Nanobody variants against a DUF2218 domain-containing protein

The starting design was a 124-residue nanobody that sat with all three CDR loops against a largely helical face of its target, a DUF2218 domain-containing protein.

Target sequence: MRRSRVHHTGRPFARTQESPMPTSLGRATTDAAPRYAKQLASHFGRKIPSEATPDGGHRLTFQQTDVLLQPAADHLLIRVTAPDASALSSIREVVGSHLERFGQRNELSVTWDEPSDD

Starting nanobody: EVQLVESGGGVVQPGRSLRLSCAASGFIFLIFYMHWVRQAPGKGLEWIGNIDFEGITEYNPSLKSLVTISRDDSTNTLYLQMNSLRAEDTAIYYCARDPGGGEGSSDLRGMDYWGKGTLVTVSS

This is the structural model for those sequences.
Amino acid sequence: MRRSRVHHTGRPFARTQESPMPTSLGRATTDAAPRYAKQLASHFGRKIPSEATPDGGHRLTFQQTDVLLQPAADHLLIRVTAPDASALSSIREVVGSHLERFGQRNELSVTWDEPSDD
Amino acid sequence: EVQLVESGGGVVQPGRSLRLSCAASGFIFLIFYMHWVRQAPGKGLEWIGNIDFEGITEYNPSLKSLVTISRDDSTNTLYLQMNSLRAEDTAIYYCARDPGGGEGSSDLRGMDYWGKGTLVTVSS
């Protein structure tokens, strides 16, 4: 006789809805987006899983935070998806600061959109 | 939550050595620059040095021969080894994290989170 099926109703909530993972988009205006994306991927790839994507971009996996670098003709798009707002903020600062340092001679800067849950 | 907890302070005789620890939690320790900063009684903050995620260190030139910074990413711990301690090394010692994009390595404004500090007293 199967009885244990009912025991899960003893949890405070019969199901746990995980919060959506916050996502933030960053943009850096540059005509050298592929070079900067590769530079970021190479720099962090010594310790952080890094892989190329089919669109010529790169994906970096900072534990539970995903960073997708998508080069375009006139900008580098950076998508950060994290388990919570604190992780999102930390990784945006780390990635953005390194990109700005790499592009310091060209006054490269990153502008971030407000976070969203998708 | 981000936490940085320094330990290893105390009273030590001049000429001795001391190793401070900074235990980190609540963030991805291995990708941050980590700094040591101290504040002697009645004085301003003095940058000691930092260590990047690759283990490369930079030091305040006036302290370089007396200190060594190291990190253990497997235990999320930052260390400060201090040698040949003098009375003027009496201070509260802080660890701080830095995302790595600031103006310069010694710019304290780039440090976005600080520990509470540990007191080192060098006294005979």
């Amino acid at each position: 006789m199967r009885r244990s099926r009912v025991h899960h109703t003893g949890r405070p909530f019969a199901r746990t809805q995980e919060s959506p993972m916050p996502t933030s988009l960053g943009r850096a205006t540059t005509d050298a987006a592929p070079r900067y994306a590769k530079q970021l991927a190479s720099h962090f790839g010594r310790k952080i899983p890094s892989e190329a994507t089919p669109d010529g971009g790169h994906r970096l996996t900072f534990q539970q935070t995903d960073v997708l670098l998508q080069p375009a003709a006139d900008h580098l798009l950076i998508r950060v998806t994290a388990p919570d707002a604190s992780a999102l903020s930390s990784i945006r600062e780390v990635v953005g600061s390194h990109l700005e340092r790499f592009g310091q001679r060209n006054e490269l800067s990153v502008t971030w959109d407000e976070p969203s849950d998708d | 939550e981000v936490q940085l907890v320094e330990s290893g302070g105390g009273v030590v005789q001049p000429g001795r050595s001391l190793r401070l620890s900074c235990a980190a939690s609540g963030f991805i320790f291995l990708i941050f620059y980590m700094h040591w900063v101290r504040q002697a009684p009645g004085k301003g903050l003095e940058w000691i040095g930092n260590i990047d995620f690759e283990g490369i260190t930079e030091y305040n030139p006036s302290l370089k021969s007396l200190v060594t910074i190291s990190r253990d990413d497997s235990t999320n711990t930052l260390y400060l080894q201090m040698n040949s301690l003098r009375a003027e090394d009496t201070a509260i010692y802080y660890c701080a994290r830095d995302p790595g994009g600031g103006e310069g390595s010694s710019d304290l404004r780039g440090m976005d989170y600080w520990g509470k500090g540990t007191l080192v007293t060098v006294s005979s």

All structures and rankings here were computed predictions of binding, not measurements. Numbering runs sequentially along each chain, without an antibody scheme.

In CDR1, I28, I31 and F32 covered target F62, S90, I91 and V94. In CDR2, F53 lay against target H43 and K47, while E54 paired with target R46. Framework D73 formed a salt bridge to target K47, and P99 in CDR3 rested on target E93 and V94. Each mutant was made from the template, meaning the best nanobody up to that point.

The first mutant combined I28V, shortening the side chain on target I91, with P99R, at the contact with target E93 and V94. It ranked lower than the start. No reliable pose emerged, and neither replacement could be singled out.

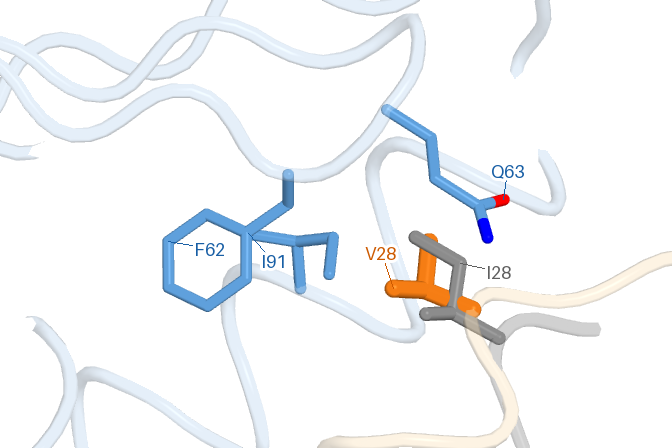
I28V near target F62, Q63 and I91, with the old side chain gray, the new one orange and target residues blue. Throughout, dashed lines are the polar contacts of just the one model drawn; a bond that most other predictions lack is treated as absent in the text.

Next came I31V and Y33T in CDR1, where I31 touched target F62, I91 and V94 and Y33 only grazed target H98. This mutant ranked far higher and became the template. V31 kept the same hydrophobic partners and T33 made no lasting contact, but in CDR3, G100 gained a backbone hydrogen bond to target H98 and E103 met target Q104. Smaller side chains may have let CDR3 settle closer, though the credit belonged to the pair.

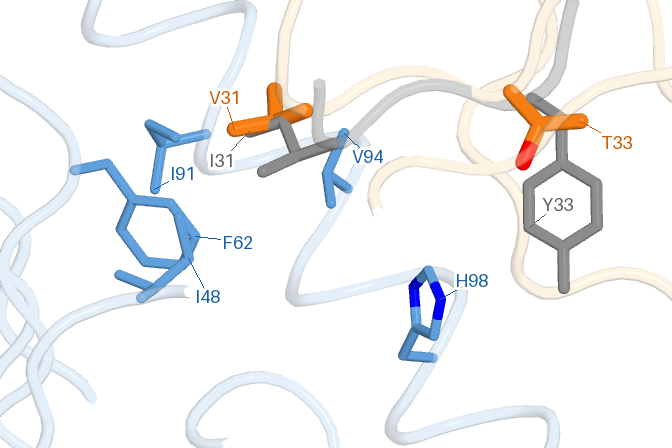
I31V and Y33T with target I48, F62, I91, V94 and H98.

T33D was then paired with E54D. T33 had no regular partner, while E54 both lay against target R46 and paired with its charge. The ranking fell. D54 retained the salt bridge and D33 stayed clear of the target, but CDR3 rearranged its backbone hydrogen bonds and lost target Q104, suggesting an indirect cost.

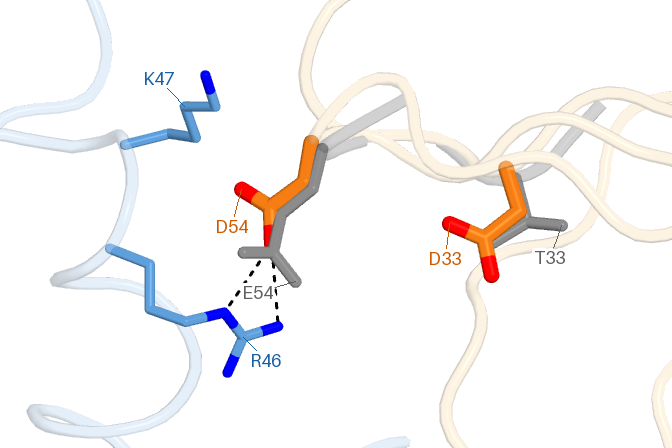
E54D and T33D with target R46 and K47.

Another mutant carried I28L and F32H. In the template, I28 touched target A87, S90 and I91, with a backbone hydrogen bond to that serine, and F32 covered target S90 and V94. It ranked far lower. L28 lay on target Q63 and I91, H32 hydrogen-bonded to target S90, and binder P99 lost its packing. A polar imidazole was plausibly poor cover for the target valine, although F32H was never tested alone.

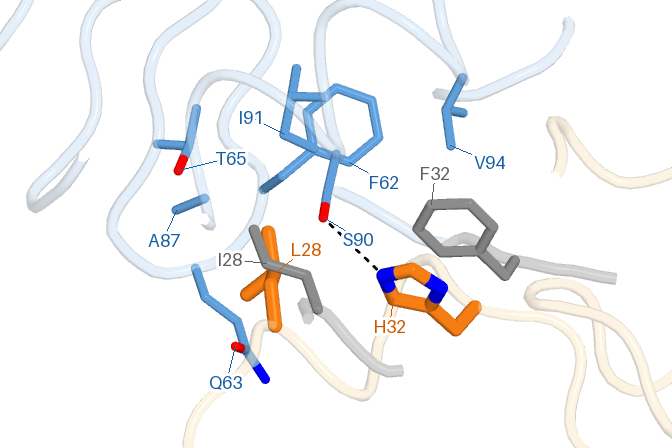
I28L and F32H with target Q63, A87, S90, I91 and V94.

I28L and E54D were then combined, changing the residues on target A87, S90 and I91 and on target R46, respectively. Together they ranked higher, and both were carried forward. L28 moved to target F62 and Q63, D54 held the salt bridge, V31 traded target I91 for I48, and P99 gained a backbone hydrogen bond to target H98. Both replacements had appeared in lower-ranking pairs, so suspicion shifted to their earlier companions, F32H and T33D.

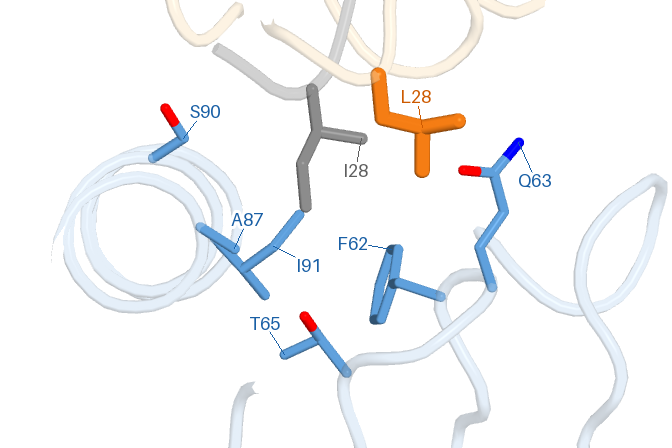
I28L with target F62, Q63, A87, S90 and I91.

P99Y put an aromatic ring where proline contacted target E93, V94 and H98. The mutant ranked far below the template and could not be placed with confidence, leaving no contacts to interpret.

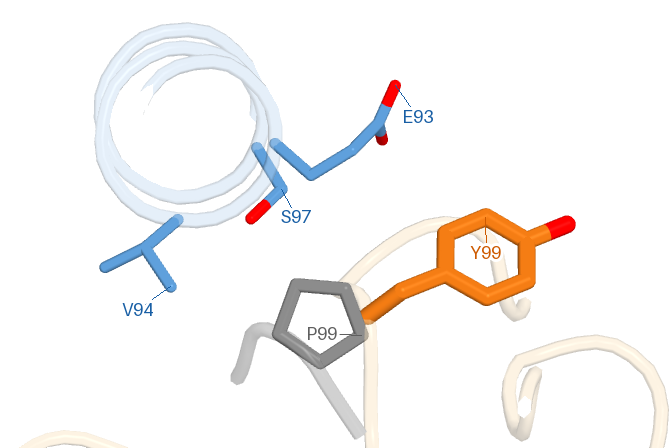
P99Y superimposed on the template's pose, with target E93, V94 and S97.

P99L offered those same target residues an aliphatic side chain. It too ranked far lower, again without a dependable pose. Hydrophobicity was evidently not enough; proline's compact ring or its restraint on the backbone may have been needed.

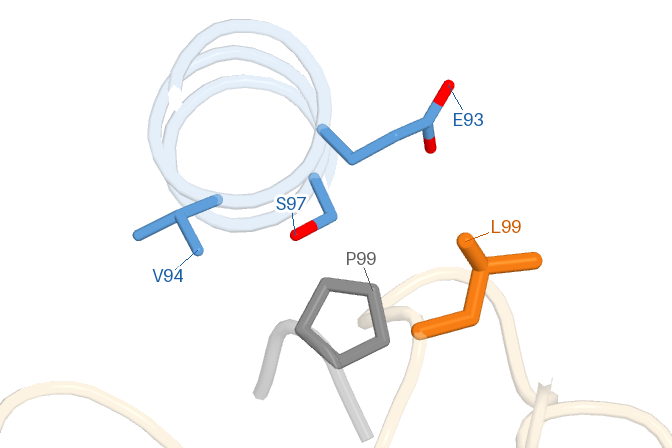
P99L superimposed on the template's pose, with target E93, V94 and S97.

R97D reversed a charge at the base of CDR3, where the arginine only brushed target S90. The ranking dropped steeply. D97 found no stable partner, and the nanobody shifted, taking F32 off target V94 and F53 off target H43. The arginine may have supported the loop or complemented the acidic target E93.

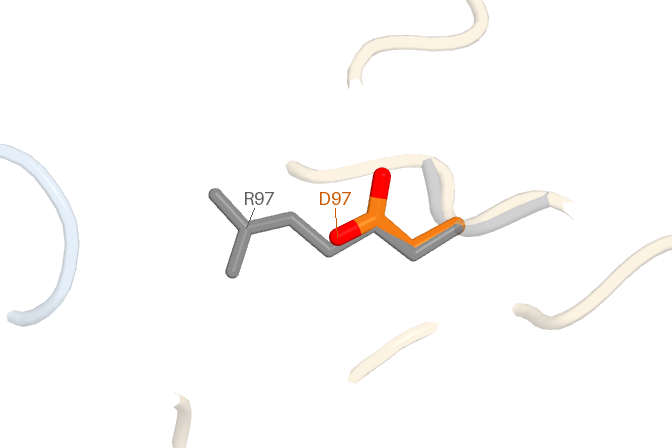
R97D, with the template overlaid on the new pose.

G101L added a side chain to a CDR3 glycine that lightly touched target S97, H98 and R101. This ranked far lower. L101 packed against target H98 and F102, while binder V31 lost target I48. Those contacts hardly explained the drop; perhaps the loop needed glycine's backbone freedom.

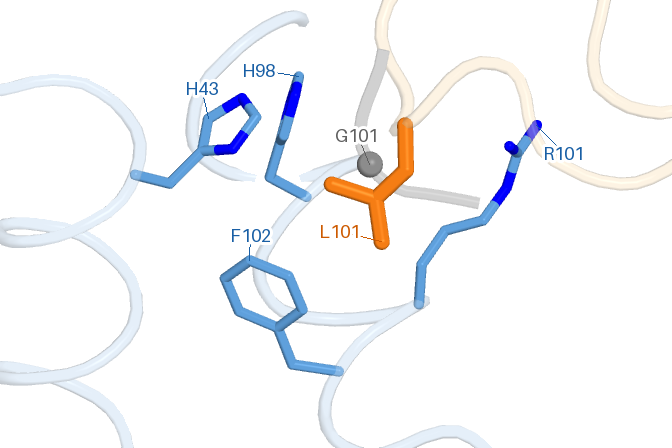
G101L with target H43, H98, R101 and F102, the template overlaid on the new pose.

E58N removed a CDR2 charge that had no persistent contact with the target. The mutant ranked higher and took over as template. N58 made no steady contact either, but binder G26 gained a backbone hydrogen bond to target S86, and L28 left target F62 and Q63 for S90 and I91. Any benefit seemed indirect, by a route the contacts did not reveal.

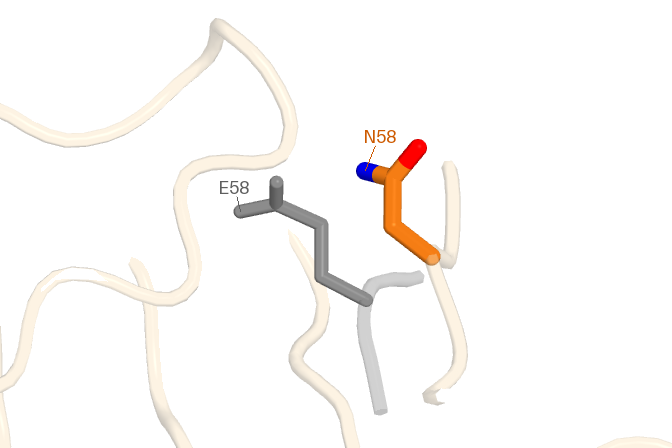
E58N in the nanobody.

F53A and G100H came together. The F53 ring lay among target H43, F44, R46, K47 and I48, and the G100 backbone hydrogen-bonded to target R101. A much lower ranking followed. In a shifted pose, A53 made only a backbone hydrogen bond to target K47, and H100 bonded to target E93. Losing the broad aromatic contact was a likely cost, but replacing the glycine could also have contributed.

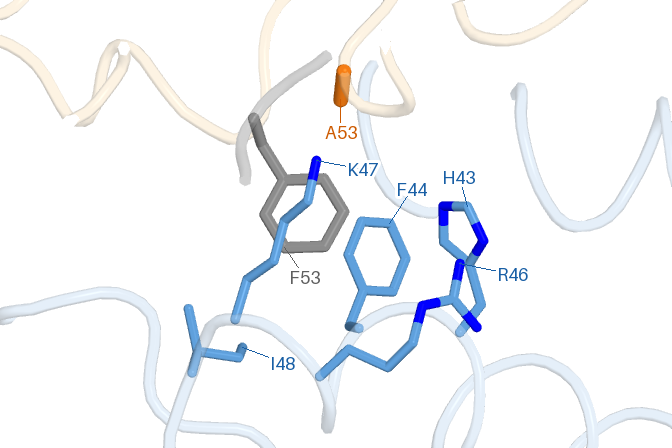
F53A with target H43, F44, R46, K47 and I48.

T33D was next made alone, at a threonine still without a steady partner. It ranked lower. D33 also stayed off the target, but binder P99 lost its hydrogen bond to target H98, and CDR2 lost contacts with target K47 and I48. A carboxylate here probably disturbed the neighboring loops, consistent with the earlier pair.

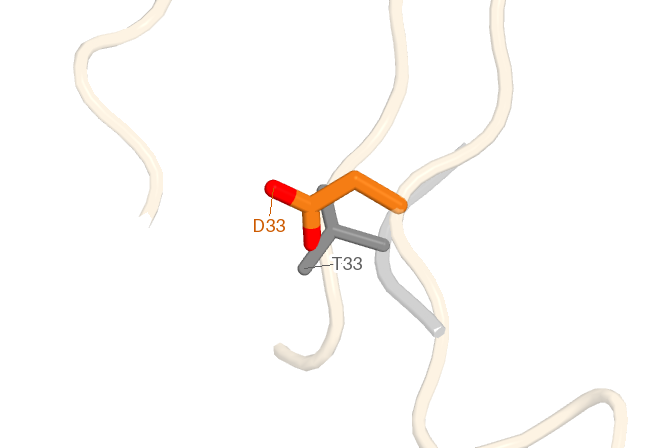
T33D in the nanobody.

P99A trimmed the proline, which now touched target E93, V94 and S97 and hydrogen-bonded to target H98. The result ranked far lower. A99 held no regular contact, and the pose moved. Since small, aliphatic and aromatic replacements had all fared badly, crowding alone was an unlikely explanation; proline probably both shaped the loop and fitted the helix.

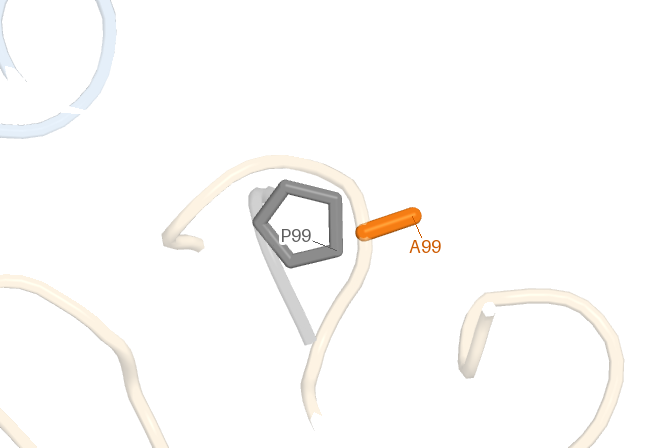
P99A, with the template overlaid on the new pose.

L30S replaced a CDR1 leucine resting on target Q63. It ranked above the template and was kept. S30 only skimmed that glutamine, binder V31 and P99 lost target V94, and D73 lost its salt bridge to target K47. These losses did not explain the gain, though serine may have suited a polar, exposed edge.

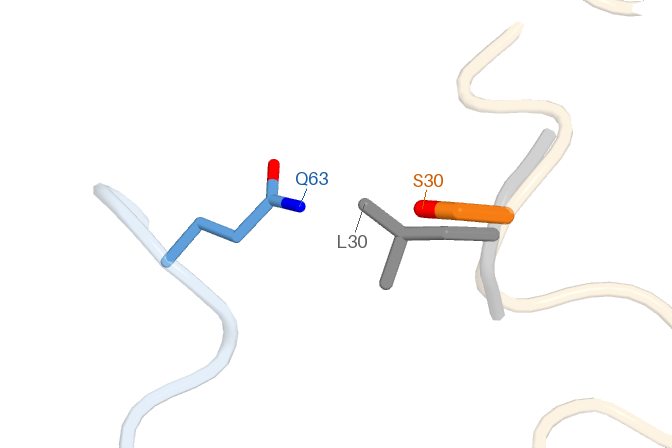
L30S beside target Q63.

D54Y and R97N removed two charges. D54 paired with target R46 and touched target K47, while R97 by now formed a salt bridge to target E93. The mutant ranked far lower. Y54 hydrogen-bonded to target R46 and the backbone of target H43, and lay against target R46 and K47; N97 had no steady partner. Both salt bridges vanished, as did one from binder D52 to target R46, and the neutral contacts apparently could not compensate. The two effects were not separated.

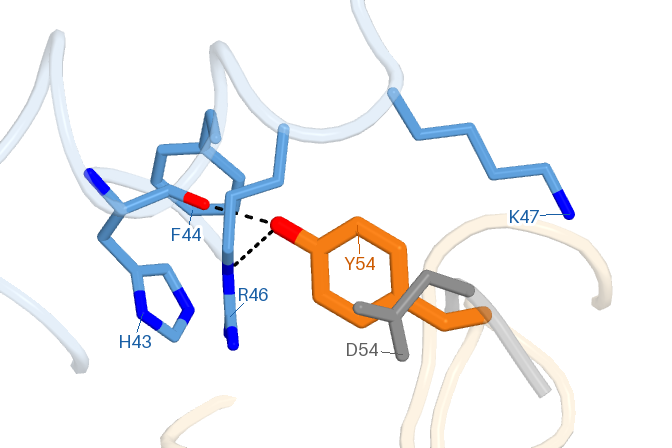
D54Y with target H43, F44, R46 and K47.

The best design overall was therefore the L30S template, which also carried I28L, I31V, Y33T, E54D and E58N. It ranked far higher than the start, with a confidently predicted interface.

Final nanobody: EVQLVESGGGVVQPGRSLRLSCAASGFLFSVFTMHWVRQAPGKGLEWIGNIDFDGITNYNPSLKSLVTISRDDSTNTLYLQMNSLRAEDTAIYYCARDPGGGEGSSDLRGMDYWGKGTLVTVSS

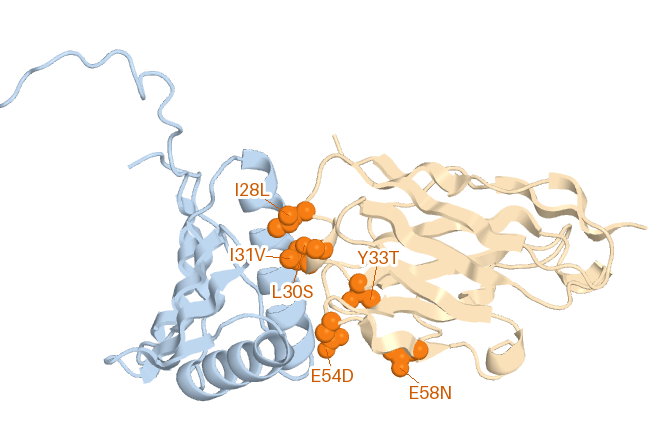
The final complex, with the target pale blue, the nanobody pale orange and side chains that differ from the start as orange spheres.

Against this target, the predictions favored hydrophobic binder residues L28, V31 and F32 over target F62, I91 and V94, with CDR1 backbone hydrogen bonds to target S86 and S90. In CDR2 they favored an aromatic F53 against target H43, F44, K47 and I48, flanked by acidic D52 and D54 for target R46. In CDR3 they preferred R97 opposite target E93, then P99 against the helix, followed by glycines. Neutral polar residues suited binder positions 30, 33 and 58. They disfavored aspartate at binder position 33 or 97, leucine at 101 and every tested replacement of P99, and, on the evidence of paired replacements only, giving up F32 or F53.